A lysine on one helix of this Methanococcales metal-binding protein stands out in the binding site: the nanobody's CDR3 loop gathers around it, offering hydrogen bonds from its backbone. All structures and binding effects described here are computed, and none has been measured.

The target sequence is: MNKEQLMELHQFFVHVYRELVPEDYTCPYLELYKKLDVKPHHIHRLKTEQSAAIFLLSACIASYIADNDDMIPKSLSVKLLENALRYLNSRSKNFNDIEKYMELIEKIKDKKRKDRRLEQHHP

The starting nanobody is: QVQLVESGGGLVQPGGSLRLSCAASGFSLKNYRTTWVRQAPGKGPEWIADILLDVPLIRDDSTKGRFTISRDNAKNTLYLQMTSLKPEDTALYYCTAFLVTNNLDAPSKEYRGPGTQVTVSS

Predicted complex (target, then binder):
């Protein structure tokens, strides 16, 4: 996907977020999106940064939908966050919180593994 | 009105334990990144630990294994359990919360409590 297409897709997700996610919902990943500070119209930002911004915003949208509807699994927002971090970790040196969020993902995965073991022992 | 108020500090002997509390009002801690930070005289701030999505994230190697961050969402309170305290742990301890608004164009706001003093001395 070229940069112009990424910027258009990013703008689309900004519109979806604004229309769908209510003002009183706090997306846990929105802090990271705001810290990245990549806007759809930022033509001088990297394709990897535009891609990461799209994945972060998508993770927020998925988090909202999963919290309010069972149609989308809660794990989807974590997968979208993980993809955003891969784009930032490989190419961007301007983002200082990557290691914190990678640690968060690994701990969320470990908690899910422990929870599945507890459910298997309590049929 | 957003407020964070720390408590539980004081004078303790080396090897002792303390439990710090940070009571939040005006907002719910549940979905925000919340942290414990300490600052000793003549030094810069040291980030001890974060909690996000109820997952503790330890930032400071010198307190690893001795300090535990936790949060009680029902009481809207953040905790720092400190054990095996050392004189170098003497500092002002304060909590922060990083409030992120849903407005994509607005900056996030960091709120900080006034802190509670911990003094480790024989």
């Amino acid at each position: 996907m070229n940069k112009e297409q990424l910027m258009e897709l990013h703008q689309f997700f900004v519109h979806v977020y604004r229309e769908l996610v209510p003002e009183d919902y706090t997306c846990p990943y929105l802090e990271l999106y705001k810290k990245l500070d990549v806007k759809p119209h930022h033509i001088h930002r990297l394709k990897t940064e535009q891609s990461a911004a799209i994945f972060l915003l998508s993770a927020c949208i998925a988090s909202y939908i999963a919290d309010n509807d069972d149609m989308i699994p809660k794990s989807l927002s974590v997968k979208l966050l993980e993809n955003a971090l891969r784009y930032l970790n490989s190419r961007s040196k301007n983002f200082n919180d990557i290691e914190k969020y990678m640690e968060l993902i690994e701990k969320i995965k470990d908690k899910k593994r422990k929870d599945r073991r507890l459910e298997q022992h309590h049929p | 009105q957003v407020q964070l108020v720390e408590s539980g500090g004081g004078l303790v002997q080396p090897g002792g334990s303390l439990r710090l509390s940070c009571a939040a009002s005006g907002f719910s801690l549940k979905n925000y990144r919340t942290t414990w930070v300490r600052q000793a005289p003549g030094k810069g701030p040291e980030w001890i630990a974060d909690i996000l999505l109820d997952v503790p994230l330890i930032r400071d190697d010198s307190t690893k294994g001795r300090f535990t961050i936790s949060r009680d969402n029902a009481k809207n309170t953040l905790y720092l359990q400190m054990t095996s305290l050392k004189p170098e742990d003497t500092a002002l301890y304060y909590c922060t919360a990083f409030l992120v608004t849903n407005n994509l164009d607005a900056p996030s706001k960091e709120y900080r409590g006034p802190g509670t003093q911990v003094t480790v001395s024989s």

Numbering runs sequentially along each chain, without an antibody scheme, making that lysine target Lys34. Both chains have a Leu57 and a Leu104, so watch which is meant. Each round makes substitutions in the best binder so far, called the reference, and is judged against it.

Round 1 combines Leu57→Tyr/Asn102→Tyr. Binder Leu57, in CDR2, lies against target Lys100, Glu103, Leu104 and Lys107, while Asn102, in CDR3, touches target Tyr17 and Glu23 and hydrogen-bonds to the Pro22 backbone. Predicted binding is much weaker. No reliable pose emerges; the rings may be too bulky, but their effects cannot be separated.

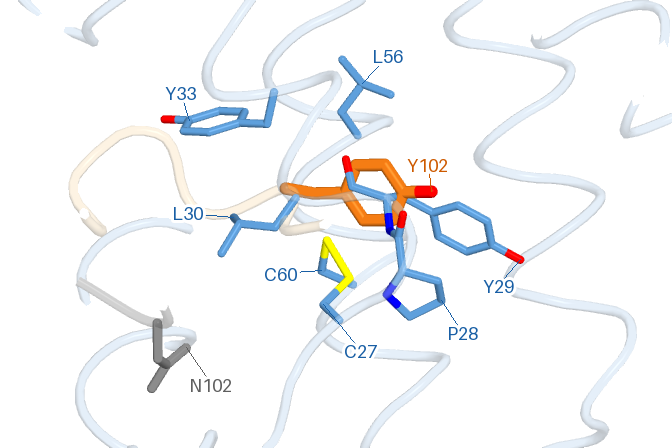
Asn102→Tyr is overlaid on the reference pose, with the old side chain gray, the new one orange and target residues, including Pro28, Leu30 and Tyr33, blue. Dashes in these pictures mark polar contacts in a single prediction; the discussion ignores those that don't recur across predictions.

Round 2 tests Leu104→Phe in CDR3. This leucine sits among target Val14, Tyr17, Leu30, Tyr33 and Leu57, its backbone hydrogen-bonded to Lys39. Predicted binding is reduced, and the binder's placement becomes uncertain. Phenylalanine is also hydrophobic, so the likely problem is its size or shape.

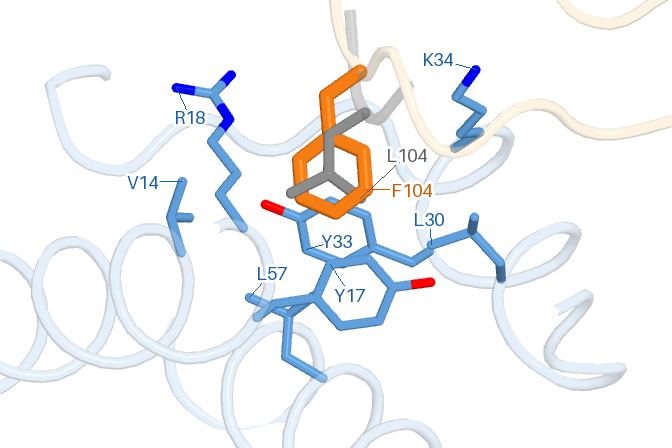
Leu104→Phe is shown among target Val14, Tyr17, Leu30, Tyr33 and Leu57.

In round 3, Arg59→Asn shortens a CDR2 residue resting on target Lys100. Predicted binding is essentially unchanged, and the reference stays. Asn59 makes no lasting contact, but framework Trp47 now meets Lys100, perhaps compensating.

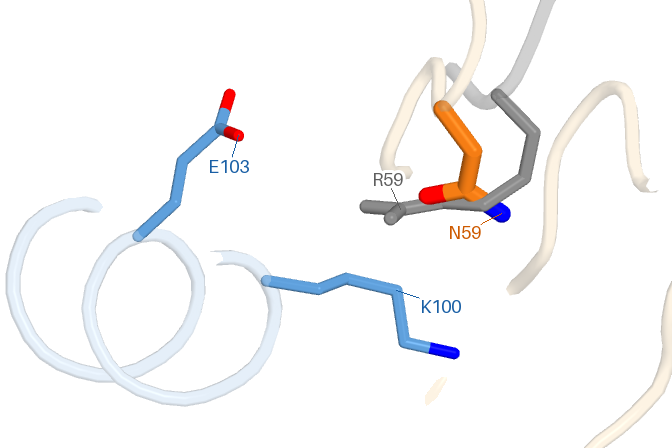
Arg59→Asn is shown with target Lys100 and Glu103.

Round 4 makes Phe98→Lys, replacing a CDR3 ring that lies against target Glu31. The result is weaker predicted binding, with no dependable pose. Although lysine could pair with Glu31, it gives up the ring's packing and may be repelled by nearby target Lys35.

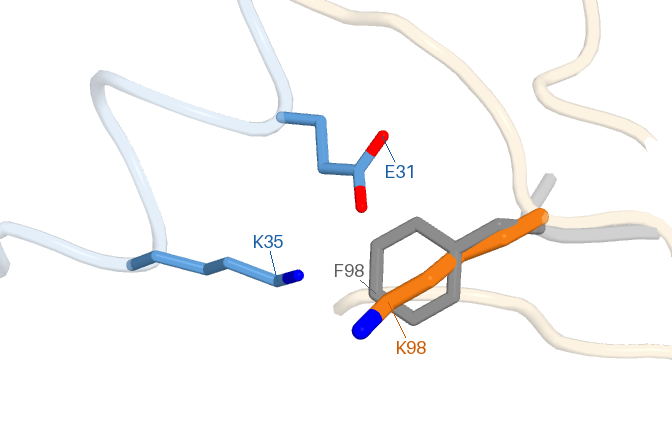
Phe98→Lys is overlaid on the reference pose beside target Glu31 and Lys35.

Round 5 tries Leu57→Asn, where the binder's leucine spans target Lys100, Glu103, Leu104 and Lys107. Predicted binding is reduced, and the arrangement is unclear. Lysine and glutamate have nonpolar stems beneath their charged tips, and leucine probably covers these better than a polar amide does.

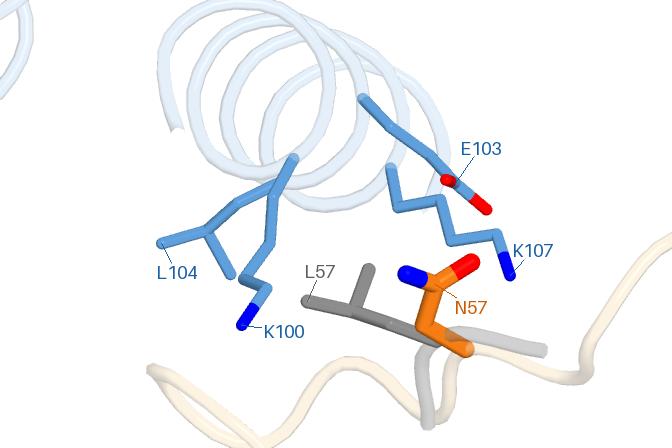
Leu57→Asn is overlaid on the reference pose with target Lys100, Glu103, Leu104 and Lys107.

Round 6 introduces Pro56→Gly in CDR2, where the proline's backbone hydrogen-bonds to target Lys107. Predicted binding is improved, and this variant becomes the reference. Glycine keeps that bond while the surroundings shift: binder Arg33 packs against and hydrogen-bonds to target Tyr101, and binder Leu52 moves from Tyr101 to Ile108. Target Lys100 loses both its salt bridge with binder Asp50 and its unfavorable closeness to Arg33. Removing proline's backbone constraint plausibly lets the loop settle better.

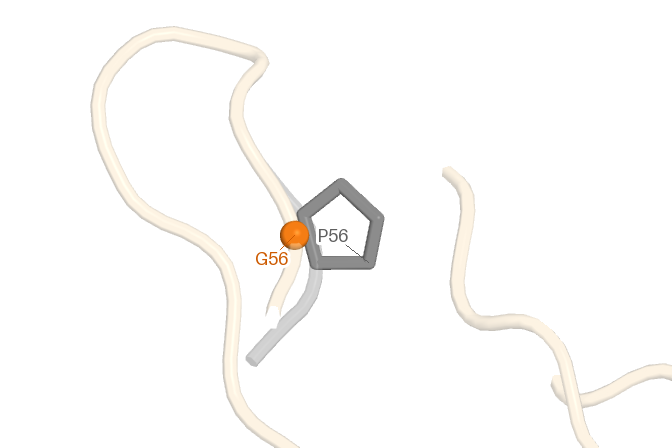
Pro56→Gly is shown with no target residue near enough to draw.

Round 7 brings Leu53→Trp to a CDR2 position touching target Pro28, Tyr29 and Ile108. Predicted binding is weaker. Tryptophan keeps those partners and adds Ile105, but binder Arg33 and Asn102 lose hydrogen bonds to target Tyr101 and Val21, respectively, and binder Val55 leaves target Lys111. The large ring may gain local contact by displacing the rest of the interface.

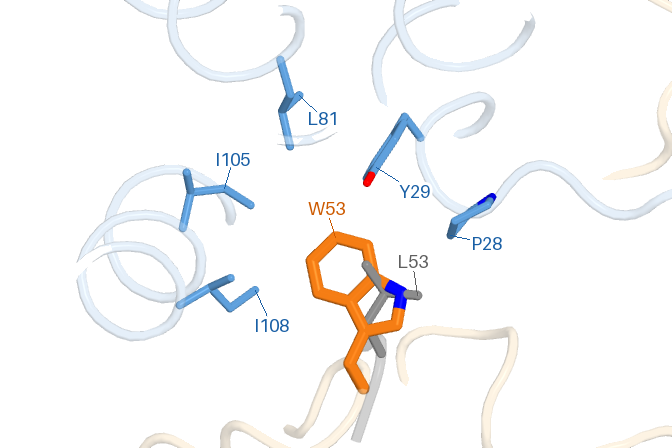
Leu53→Trp is shown with target Pro28, Tyr29, Ile105 and Ile108.

In round 8, Phe98→Asp replaces the ring beside target Glu31. Predicted binding is sharply reduced, leaving no trustworthy pose. In this sequence context, losing the packing while bringing two negative charges together is a plausible cause.

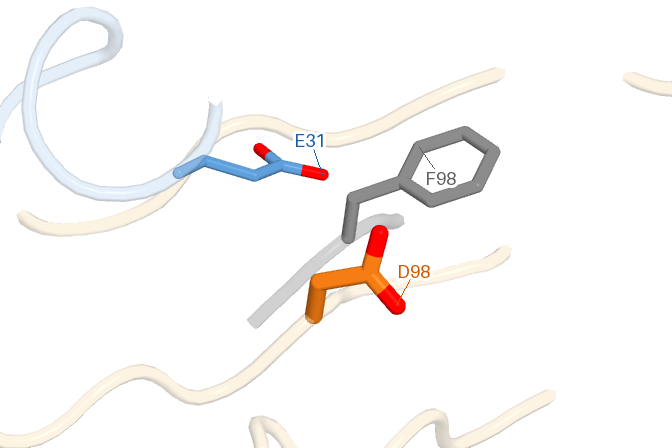
Phe98→Asp is shown beside target Glu31.

Round 9 tests Asn102→Asp. In the current reference, the asparagine touches target Tyr17 and Glu23 and hydrogen-bonds to Tyr17 and the backbones of Val21 and Pro22. Predicted binding is far weaker, and no clear pose is found. Aspartate has nearly the same shape, but it cannot donate hydrogen bonds to backbone carbonyls and may also repel Glu23.

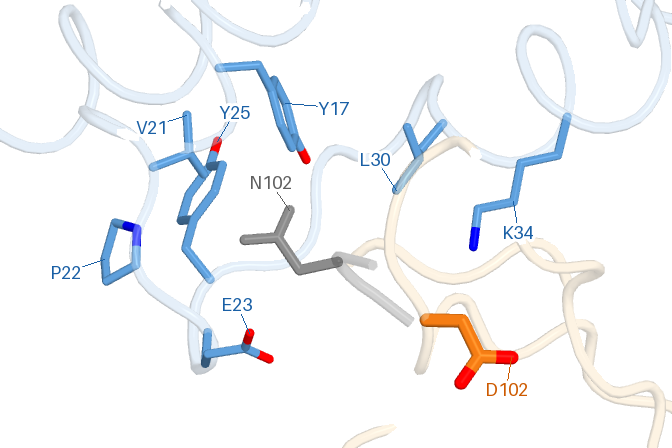
Asn102→Asp is overlaid on the reference pose near target Tyr17, Val21, Pro22 and Glu23.

Round 10 replaces the same hydrogen-bonding amide through Asn102→Val. Predicted binding is reduced. Valine still touches target Tyr17 and Glu23 but forms none of the hydrogen bonds, suggesting that filling the space is insufficient. Elsewhere, binder Arg33 and Leu52 gain packing, while binder Tyr32 loses its hydrogen bond to target Thr26.

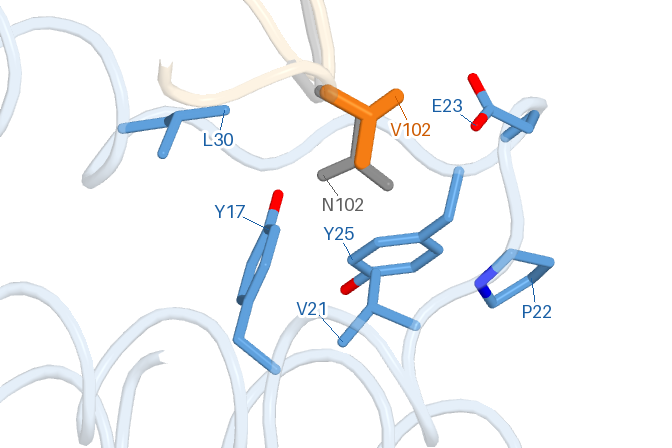
Asn102→Val is shown with target Tyr17, Val21, Pro22 and Glu23.

Round 11 makes Leu104→Gln, where the binder's leucine nestles against target Val14, Tyr17, Tyr33 and Leu57. Much weaker predicted binding follows, without a settled pose. Burying an amide in this hydrophobic patch probably costs hydrogen bonds to water that the target cannot replace.

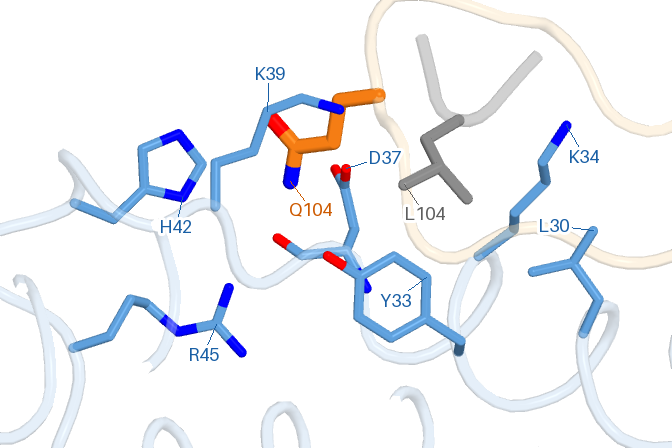
Leu104→Gln is overlaid on the reference pose with target Leu30, Tyr33, Lys34 and Lys39.

Round 12 turns to CDR1 with Arg33→Met. The arginine forms a salt bridge with target Glu31 and both packs against and hydrogen-bonds to Tyr101, though it lies near positively charged Lys35. Predicted binding is greatly reduced, and the pose is uncertain. Losing the polar interactions apparently outweighs any relief from repulsion.

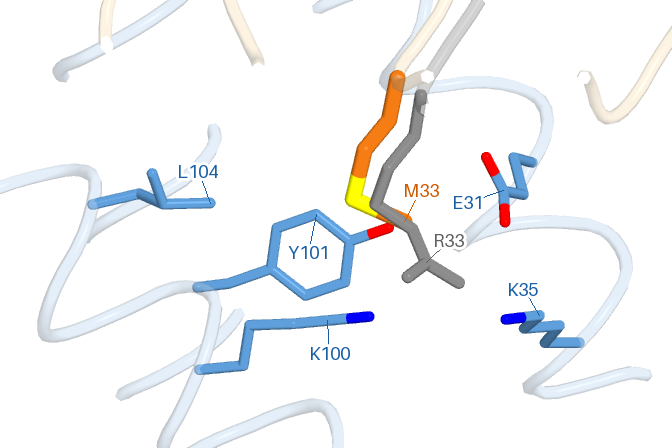
Arg33→Met is shown with target Glu31, Lys35 and Tyr101.

In round 13, Leu57→Phe enlarges the binder residue now resting on target Glu103 and Leu104. Predicted binding is weaker. The ring also reaches target Lys100, which again pairs with binder Asp50 and approaches Arg33. Meanwhile, binder Tyr32 and Arg59 lose hydrogen bonds, and Leu52 leaves target Ile108. Together with round 5, this suggests that both leucine's shape and its nonpolar character matter.

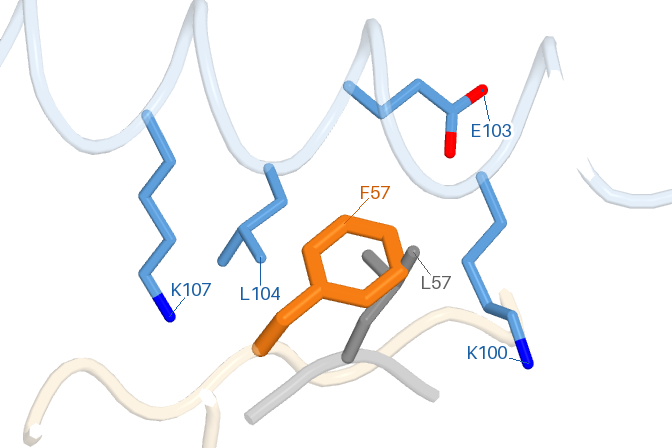
Leu57→Phe is shown with target Lys100, Glu103, Leu104 and Lys107.

Round 14 pairs Phe98→Trp/Ser108→Gly in CDR3. The phenylalanine contacts target Glu31, and the serine only grazes Lys34. Predicted binding is strongly reduced. Trp98 still meets Glu31, Gly108 has no stable partner, and the binder loses Tyr32's hydrogen bond to target Thr26 and Leu52's contact with Ile108. Added bulk, a looser loop or both could be responsible.

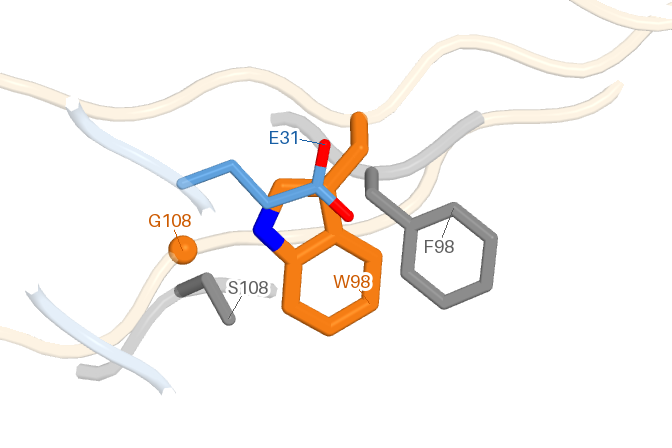
Phe98→Trp/Ser108→Gly is shown with target Glu31.

Round 15 combines Tyr32→Gln/Phe98→Asp. The CDR1 tyrosine rests on and hydrogen-bonds to target Thr26, while the phenylalanine lies against Glu31. Predicted binding is about the same, so neither substitution is kept. Gln32 only brushes Thr26, but binder Asn31 gains a hydrogen bond to that residue's backbone and contact with target Pro28. Asp98 sits near Glu31 yet forms a salt bridge with target Lys35. These gains may offset the cost seen for Asp98 alone in round 8: a substitution's effect can depend on its companions.

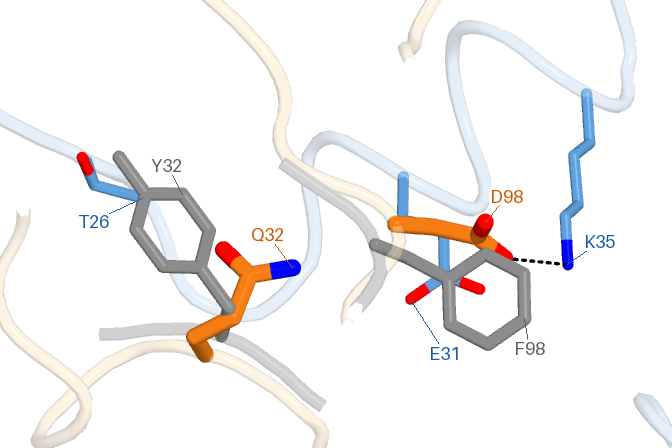
Tyr32→Gln/Phe98→Asp is shown with target Thr26, Glu31 and Lys35.

Round 16 tries Asp50→Ser, at a CDR2 residue now making only glancing contact with target Leu104. Predicted binding is far weaker, with no reliable placement. The contacts do not explain this, though the aspartate might help organize the binder's own loops.

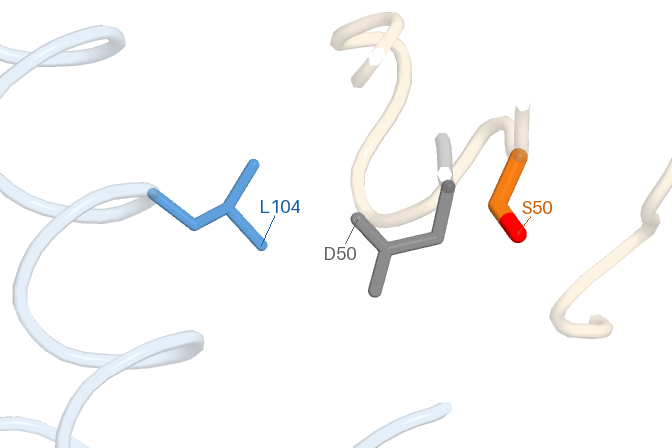
Asp50→Ser is shown beside target Leu104.

Round 17 makes Ala106→Ser/Ser108→Val in CDR3. The alanine's backbone hydrogen-bonds to target Lys34, which Ser108 scarcely reaches. Predicted binding is stronger, and both substitutions enter the reference. Ser106 retains the backbone bond, while Val108 lies against target Glu31 and Lys34. Binder Arg33 gains packing on Glu31 but loses its hydrogen bond to Tyr101, and binder Leu53 leaves target Tyr29. Valine covering the nonpolar stems of charged residues is a plausible explanation, although neither substitution is tested alone.

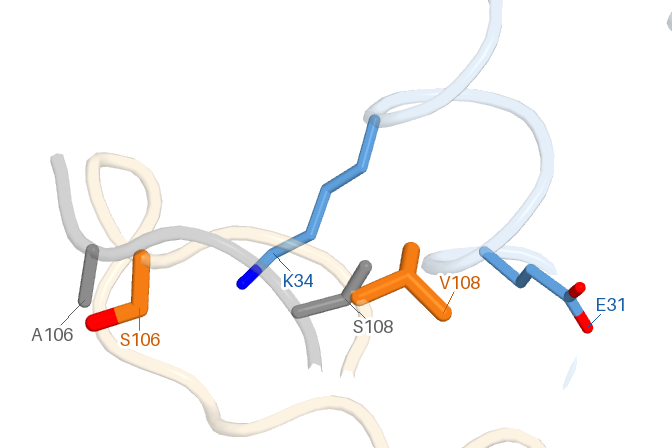
Ala106→Ser/Ser108→Val is shown with target Glu31 and Lys34.

The best design overall carries Pro56→Gly/Ala106→Ser/Ser108→Val. Its predicted binding is much stronger than that of the start, with moderate confidence in the modelled interface.

Its sequence is: QVQLVESGGGLVQPGGSLRLSCAASGFSLKNYRTTWVRQAPGKGPEWIADILLDVGLIRDDSTKGRFTISRDNAKNTLYLQMTSLKPEDTALYYCTAFLVTNNLDSPVKEYRGPGTQVTVSS

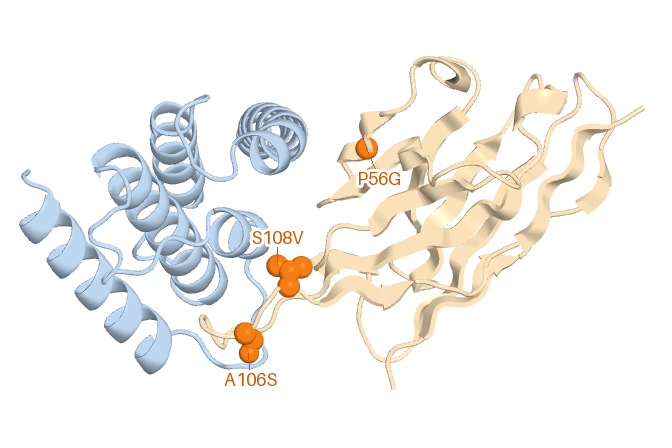
The final complex shows the target in pale blue and the binder in pale orange, with side chains that differ from the start as orange spheres.

For this target, the predictions favor a CDR3 that places leucine at 104 in the hydrophobic patch around target Tyr17 and Tyr33, and asparagine at 102 to donate hydrogen bonds to the backbone near target Pro22. The loop's backbone holds target Lys34, with Ser106 and Val108 favored as a pair. Binder Asp105 forms salt bridges with target Arg18 and Lys39, although it is never varied. Target Glu31 is well served by binder Arg33 for charge and Phe98 for packing.

In CDR2, the predictions favor leucines at 53 and 57, a flexible glycine at 56 and aspartate at 50, while position 59 tolerates asparagine in the starting design. They argue against aromatic replacements for binder leucines 53, 57 and 104, polar amides at 57 or 104, aspartate or valine at 102, removing the charge at 33 or 50, and introducing a charge at 98 on its own.